Mutating a nanobody against a 2Fe-2S domain protein

We begin with a nanobody and its target, a 2Fe-2S iron-sulfur cluster binding domain-containing protein from Bacillales. Every structure and binding effect here comes from computation rather than measurement.

The target: MAKIQFQTSGKVVEFEAGVETNLLASAIRNNAELPYKCGGGLCGTCKIHVEEGAENLTKIRKHETHRLTEEQLANGYRLACMSFATGDVKVTWDGNVKVKENAKLKAHWESK

The starting nanobody: EVQLVESGGGLVQAGGSLRLSCVASGIISSLDIMAWYRQPPGNERDWVATILVGILIYADSVKGRFTVSRDNAKNTLYLQMNSLEPEDTATYYCWDILNDIWGQGTLVTVSS

Here is the predicted structure of the unmutated complex.
């Protein structure tokens, strides 16, 4: 089993490891209080910060860049509606605070 | 290659109903991860509704009036529009979110 930890609300969702699990859909089904509007990647409301497990998320999709700059993506921001977990991941939201660049996360994306 | 073709638009009086169809051809990622958008004349595209892994999400302006459904045997996504208002006048598009593919649109005109 793998876990999605929605740290801002404190919710933890278990799922079958290796099965792609949409972060926003999982949050909605489990009342994890993740903010959303359009659910499709164009409004940017479901912006999250990946604290751990970025290597377990599906690759960044091109249209994710409509609402997230290259700097934000390099600093661990994703859109939950566009992100699928296959293993353990920890995420937060409410981030008006930019985080320092995560070297592990940056290297993961650059190797893709 | 995925192609999306919308149909079912036309002229309708206020208070009326229309059902739009979006027929997918080719290999689509999923009818479960799709959206409807609309573009009013002279304006930007507005989000209408999203289906995200079985979850239906609607814009506030259409909640209770519009319903998304699908028929997997026909590879078709539907938008049932009831209680139409002149403000619903727009070209309506379906969108394959993960593949970033849009249909050509179908025009809906709601007369007062």
């Amino acid at each position: 089993m793998a876990k999605i930890q929605f740290q801002t609300s404190g919710k933890v969702v278990e799922f079958e490891a290796g099965v792609e699990t949409n972060l926003l859909a999982s949050a909605i089904r489990n009342n994890a209080e993740l903010p959303y509007k359009c659910g499709g990647g164009l409004c940017g409301t479901c912006k999250i910060h990946v604290e751990e497990g970025a290597e377990n998320l599906t690759k960044i999709r091109k249209h994710e860049t409509h609402r997230l700059t290259e700097e934000q993506l390099a600093n661990g921001y994703r859109l939950a509606c566009m992100s699928f977990a296959t293993g353990d991941v920890k995420v937060t939201w409410d981030g008006n605070v930019k985080v320092k660049e995560n070297a592990k996360l940056k290297a993961h994306w650059e190797s893709k | 290659e995925v192609q999306l073709v919308e149909s079912g638009g036309g002229l309708v009086q206020a208070g009326g109903s229309l059902r739009l169809s979006c027929v997918a051809s080719g290999i689509i990622s999923s009818l479960d991860i799709m959206a409807w958008y609309r573009q009013p004349p002279g304006n930007e595209r507005d989000w209408v509704a999203t289906i995200l892994v079985g979850i239906l999400i609607y814009a506030d302006s259409v909640k209770g009036r519009f319903t998304v459904s699908r028929d997997n045997a026909k590879n078709t996504l539907y938008l049932q529009m009831n209680s139409l208002e002149p403000e619903d006048t727009a070209t309506y598009y379906c969108w394959d979110i993960l593949n970033d593919i849009w249909g050509q649109g179908t025009l809906v005109t709601v007369s007062s």

Residues are numbered sequentially along each chain, without an antibody scheme. The nanobody straddles the target loop that runs from Y36 to L42. Framework residue W47 and CDR2 residue T50 hydrogen bond to the backbone of the target's C38, while framework residues Y37 and W102 rest on its L42. On one side, CDR2 residues L52, V53 and I55 cover the target helix carrying A25, I28 and R29. On the other, CDR3 reaches the target's G40, R61, H63, M82 and F84. Each variant is built on the best design so far, which we call the parent sequence.

Variant 1. For W95L + I97N, the predicted strength of binding grows sharply. In CDR3, W95 lies against the target's G40, L42 and H63, whereas the smaller leucine only grazes L42 and H63. N97 gives up the isoleucine's contact with target M82, but hydrogen bonds to the backbone of G40 and, through its own backbone, to H63. Nearby, the binder's L98 picks up M82 and its D100 reaches target K62. Less bulk and a polar partner for exposed backbone may both help, though we cannot divide the credit. Both mutations enter the parent sequence.

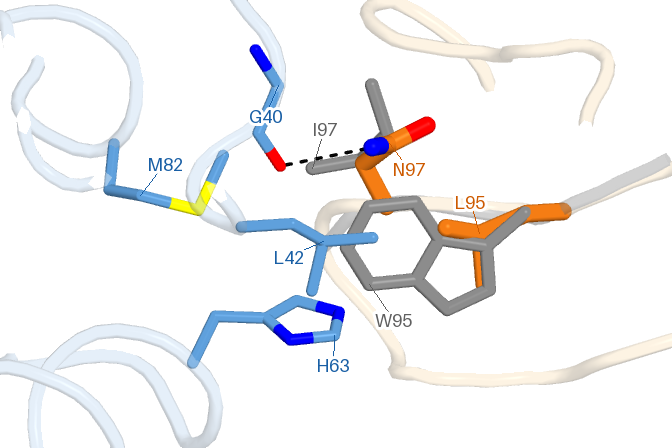
W95L + I97N by target G40, L42, H63 and M82, with the old binder laid onto the new pose, old side chains in gray, new ones in orange and target residues in blue. Dashes in these pictures mark polar contacts in a single prediction; some don't hold up in repeat predictions, and the text doesn't count them.

Variant 2. The mutation is L95Q, and the modelled hold on the target is looser. Glutamine trades the leucine's light touch on target L42 and H63 for a hydrogen bond to H63. Perhaps that bond does not repay the cost of taking a polar group out of water. We keep L95.

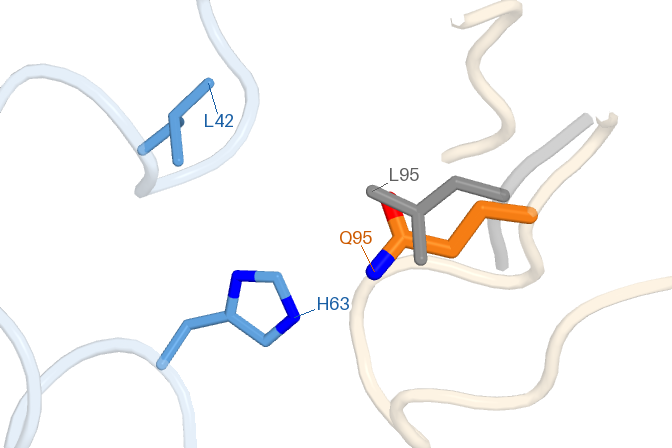
L95Q beside the target's L42 and H63.

Variant 3. We compare T50I with the parent sequence, and its predicted binding is worse. In CDR2, threonine hydrogen bonds to the backbone of target C38. Isoleucine, having no hydroxyl, leans on G39 and G40 instead, and the whole pose shifts. The hydroxyl probably helps hold the binder in register on this loop, so T50 stays.

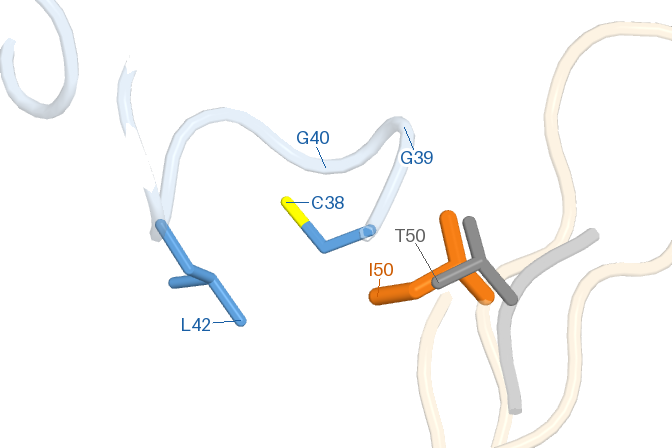
T50I with target residues C38, G39, G40 and L42.

Variant 4. Here is the binder carrying L98F, which is predicted to underperform the parent sequence. Phenylalanine meets the same target residues as this CDR3 leucine, R61, M82 and F84, and adds a hydrogen bond from its backbone to R61. These contacts do not explain the decline. Leucine is retained.

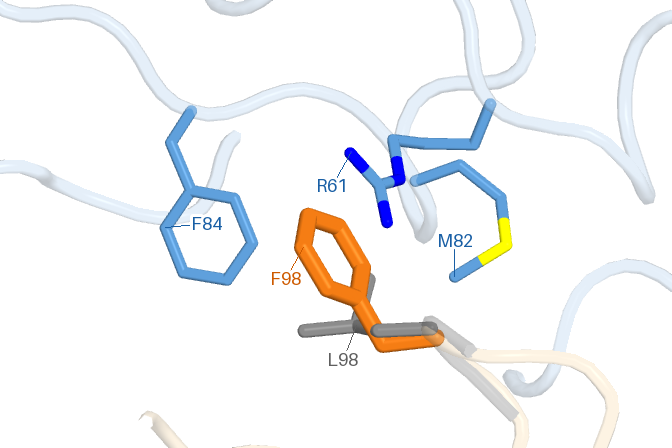
L98F among the target's R61, M82 and F84.

Variant 5. With L52Y in place, the binder falls far behind the parent sequence in the prediction. L52 in CDR2 sits against L24 and A25 of the target helix. With tyrosine, the binder has no reliable placement, so there are no new contacts to read. A long, rigid ring may simply not fit here, and we stay with L52.

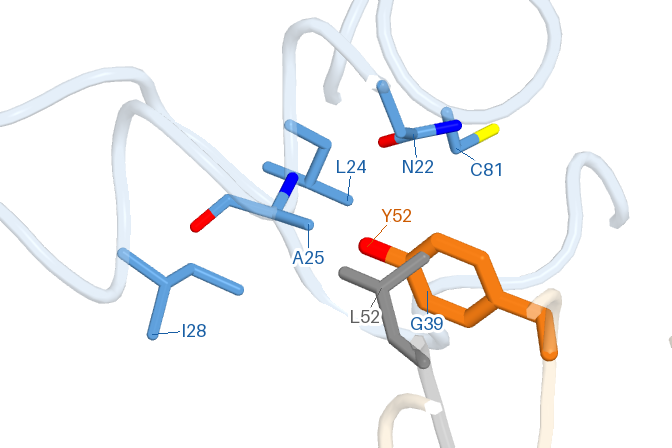
L52Y near target N22, L24, A25, I28, G39 and C81.

Variant 6. With I55F + N97I, the binder may well bind much less avidly, according to the model. F55 keeps the target's I28 and R29 but loses A25. Isoleucine, back at 97, touches target G40 and M82 and forfeits the hydrogen bonds to G40 and H63. Either mutation could be responsible, and neither is kept.

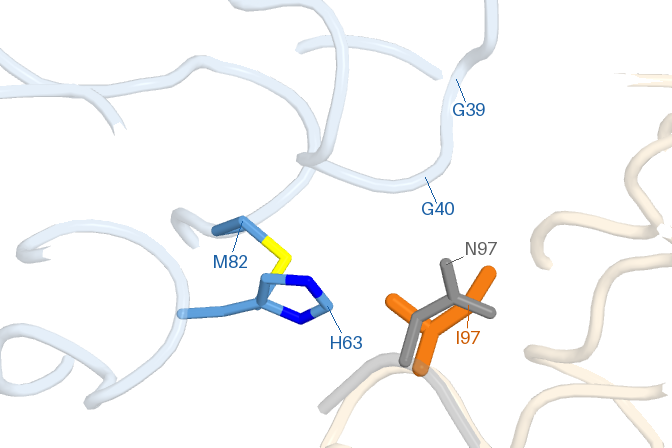
N97I with target G39, G40, H63 and M82.

Variant 7. For L98E + D100Y, computed binding strength shrinks. E98 bonds to target R61 through its backbone, but forms no salt bridge and abandons the leucine's packing on R61, M82 and F84. Y100 exchanges the aspartate's salt bridge with target K62 for packing against L42, H63 and H66. The new aromatic contacts apparently cannot cover the combined losses, and the parent sequence stands.

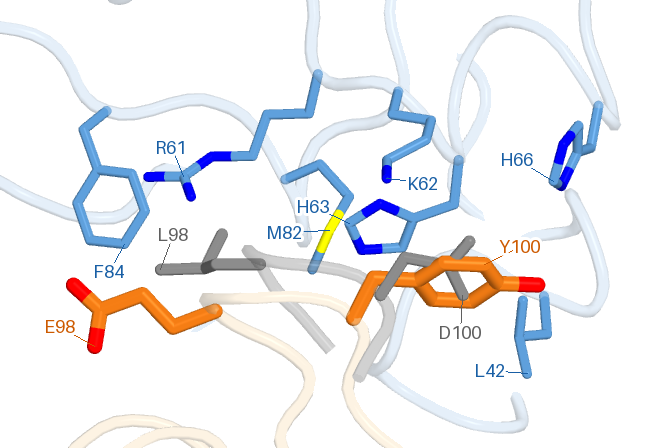
L98E + D100Y with the target's L42, R61, K62, H63, H66, M82 and F84.

Variant 8. Next comes T50I + I55Y, and the predicted grip is far looser. The parent sequence uses T50 to bond to target C38 and I55 to cover A25, I28 and R29, but this variant finds no convincing pose. T50I is already unfavorable alone, and a ring at 55 may compound the problem. We drop both.

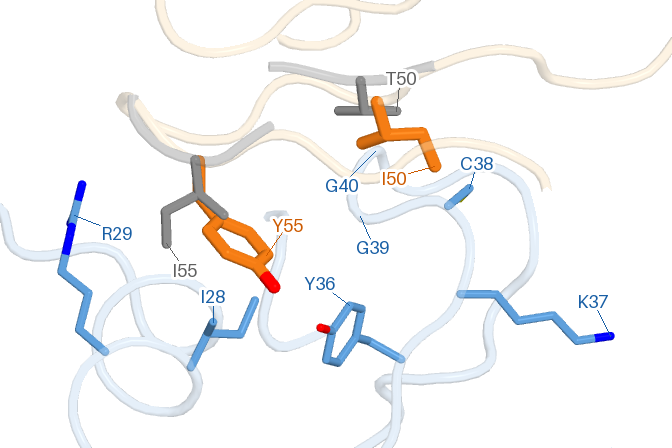
T50I + I55Y laid onto the earlier design's pose, by target I28, R29 and Y36 through G40.

Variant 9. Set against the parent sequence, I55D is predicted to bind far worse. Aspartate might seem a natural partner for the target's R29, yet no dependable pose emerges. Isoleucine there also covers target A25 and I28, and a short, charged side chain is presumably a poor cover for that nonpolar surface. I55 remains.

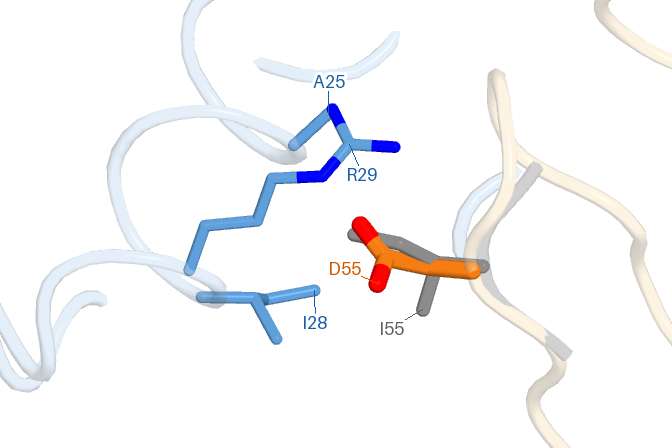
I55D laid onto the earlier design's pose, beside target A25, I28 and R29.

Variant 10. This binder carries I55Y + N97T, and its modelled binding trails the parent sequence by a wide margin. Y55 retains the target's A25, I28 and R29 and even hydrogen bonds to R29, but the binder's V53 loses its own backbone bond to that arginine. T97 keeps the backbone bond to target H63 while losing the bond to G40. Either lost bond might contribute, and the pair is set aside.

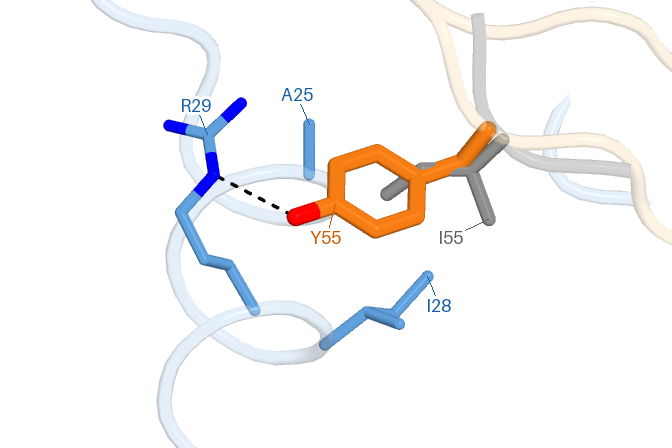
I55Y against the target's A25, I28 and R29.

Variant 11. With N97L + L98F, the binder is expected to underperform the parent sequence badly. L97 touches target G40 without bonding to it or to H63. F98 now meets only target R61, and the binder's D100 loses its salt bridge to K62. Since L98F alone costs less, this variant suggests that the asparagine matters. Neither mutation goes forward.

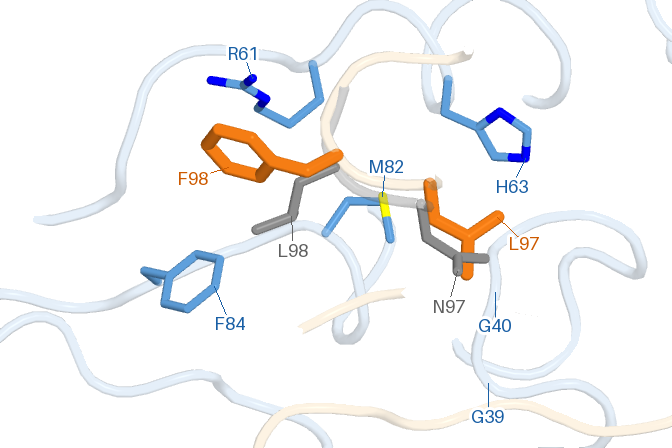
N97L + L98F with target G39, G40, R61, H63, M82 and F84.

Variant 12. With D32E + D100E, the prediction is that the binder may bind less avidly. Both side chains keep their charge and grow longer. In CDR1, D32 brushes target F84, while E32 makes no lasting contact. E100 still lies on target K62 and H63 and hydrogen bonds to H66, but the salt bridge to K62 is gone. Extra length may misplace the charge, though neither mutation is isolated. Both aspartates stay.

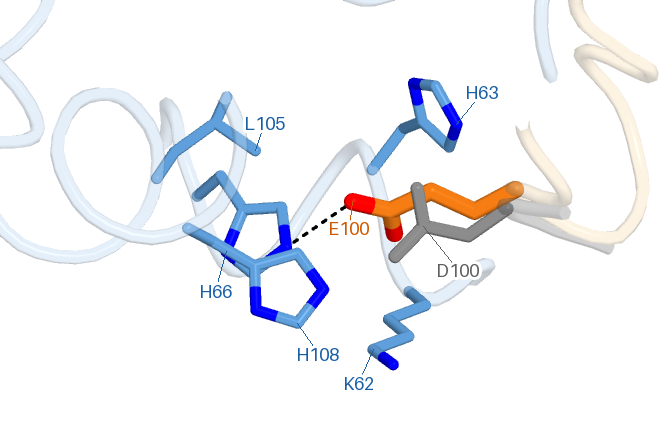
D100E with the target's K62, H63, H66, L105 and H108.

Variant 13. For I33R, predicted binding weakens greatly. This CDR1 isoleucine lightly touches target N22, G39, G40, C81, M82 and F84. Arginine rests on F84 but brings its positive charge close to the target's R61, and the binder's N97 loses its bonds to G40 and H63. Repulsion and crowding are plausible causes, and we keep I33.

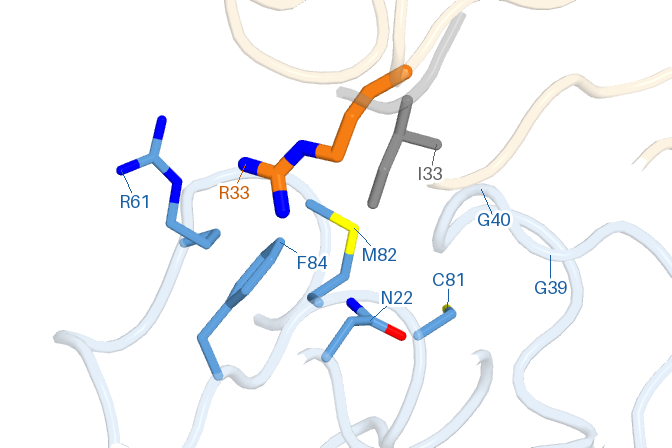
I33R amid target N22, G39, G40, R61, C81, M82 and F84.

Variant 14. The mutations are I33V + V53L, and the computed hold is looser. The shorter V33 has no consistent contact with the target. L53 does what valine does, touching target N22 and A25 and bonding through its backbone to R29. The light contacts of I33 may therefore be worth something, although V53L could share the blame. The parent sequence is unchanged.

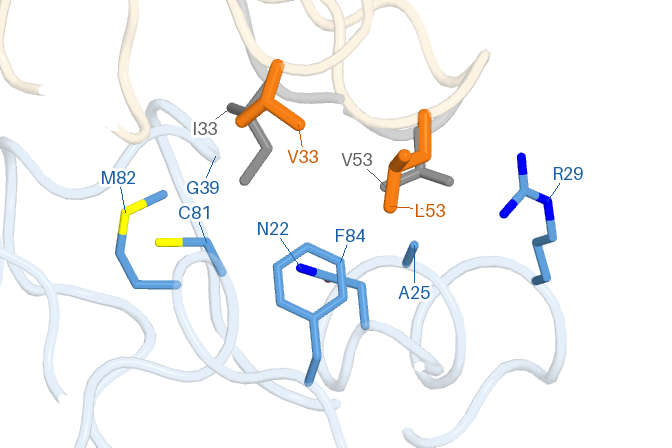
I33V + V53L with target N22, A25, R29, G39, C81, M82 and F84.

Variant 15. We weigh D100S against the parent sequence, and its predicted binding is better. Serine gives up the salt bridge to target K62, still lies against K62 and H63, and gains a hydrogen bond to H63. Elsewhere, the binder's W47 regains its bond to the backbone of target C38, while N97 loses its bond to G40. An exposed salt bridge is often worth little, and a small, neutral hydrogen bonder may fit this spot better. D100S joins the parent sequence.

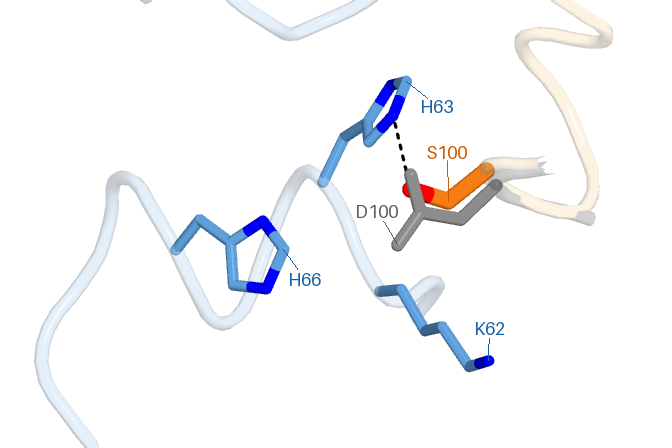
D100S beside the target's K62, H63 and H66.

Variant 16. Now the binder carries L98K, which in the model performs far below the parent sequence. Leucine at this point packs only on target R61. Lysine does so too, but places one positive charge beside another. As with I33R, repulsion from R61 is a likely contributor, and L98 stays.

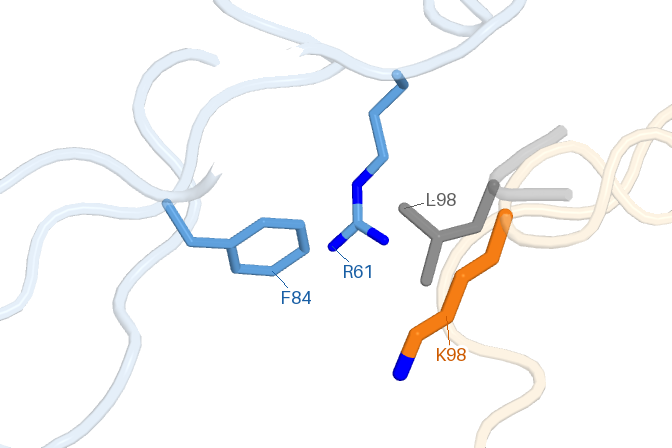
L98K near target R61 and F84.

Variant 17. With I57V + L95M in place, the binder is predicted to fall short of the parent sequence. V57 in CDR2 still rests on target Y36, and M95 skims L42 and H63 as leucine does. Elsewhere, the binder's W47 loses its bond to target C38 while N97 recovers its bond to G40. The contacts offer no clear explanation, and we take neither mutation.

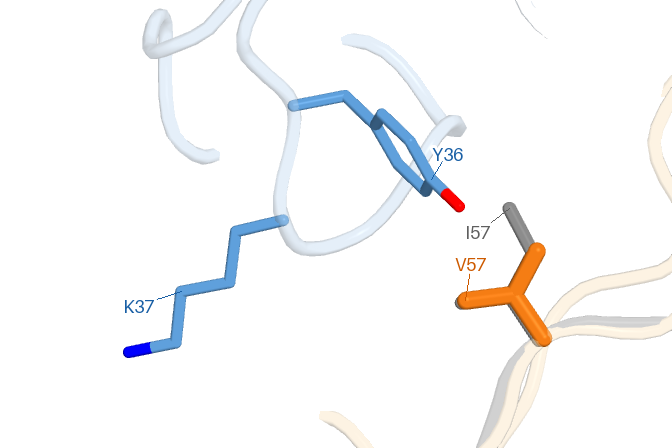
I57V by target Y36 and K37, with the old binder laid onto the new pose.

Variant 18. With V53Y, we expect the binder to bind far less avidly. Tyrosine preserves the backbone bond to target R29 and adds packing on N22, A25 and F84. However, the binder's I33 loses F84, W47 loses its bond to C38, and T50 comes off G39. The ring seems to win its contacts by disturbing the rest of the interface, so V53 is retained.

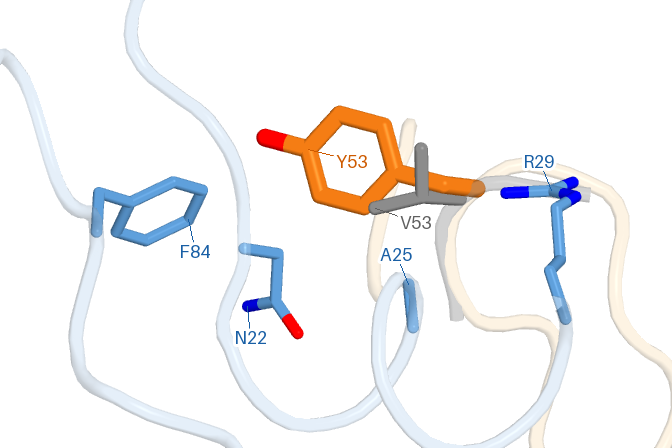
V53Y with target N22, A25, R29 and F84, the old binder laid onto the new pose.

Variant 19. For L98Q, the modelled strength of binding drops steeply. Glutamine replaces the leucine's packing on target R61 with a bond from its backbone. The binder's N97 also lets go of target H63, and S100 of K62. Glutamine is neutral, so repulsion cannot be the whole story at 98. Leucine's particular nonpolar shape may help seat CDR3, and we keep it.

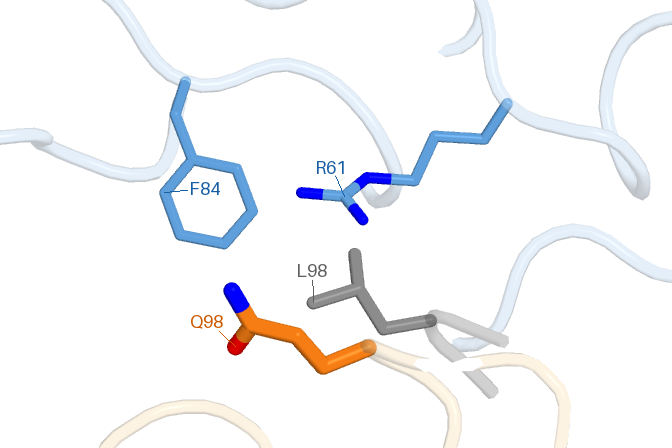
L98Q beside the target's R61 and F84.

The best design overall is variant 15, which carries W95L + I97N + D100S. It is predicted to bind far better than the starting nanobody, and its interface is modelled with confidence.

Its sequence: EVQLVESGGGLVQAGGSLRLSCVASGIISSLDIMAWYRQPPGNERDWVATILVGILIYADSVKGRFTVSRDNAKNTLYLQMNSLEPEDTATYYCLDNLNSIWGQGTLVTVSS

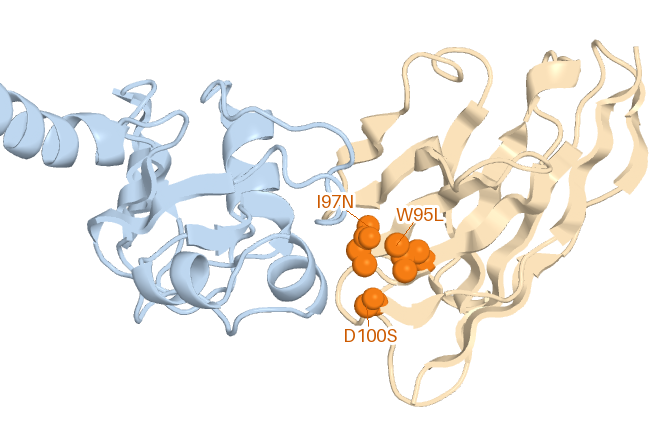
The whole final complex, with the target in pale blue, the binder in pale orange and the side chains that differ from the start as orange spheres.

So what does this target want from a binder? At its central loop, the predictions favor a small hydroxyl at binder position 50, bonding to the backbone of C38. Binder residues W47, Y37 and W102 also hold this loop, though none is varied here. Over the target's helix and Y36, they favor compact aliphatic side chains: the binder's L52, V53, I55 and I57. In CDR1, they favor isoleucine at 33, next to target F84.

In CDR3, the predictions favor leucine at 95, asparagine at 97 against the target's G40 and H63, leucine at 98 against R61, and serine at 100 bonding to H63. They argue against aromatic rings at binder positions 52, 53 and 98, and probably at 55, where rings appear only alongside other mutations. They also disfavor aspartate at 55, glutamine at 95 or 98, and positive charge near the target's R61. Throughout, an added contact or hydrogen bond is no guarantee of better predicted binding, and modestly sized side chains that leave their neighbors seated tend to fare best.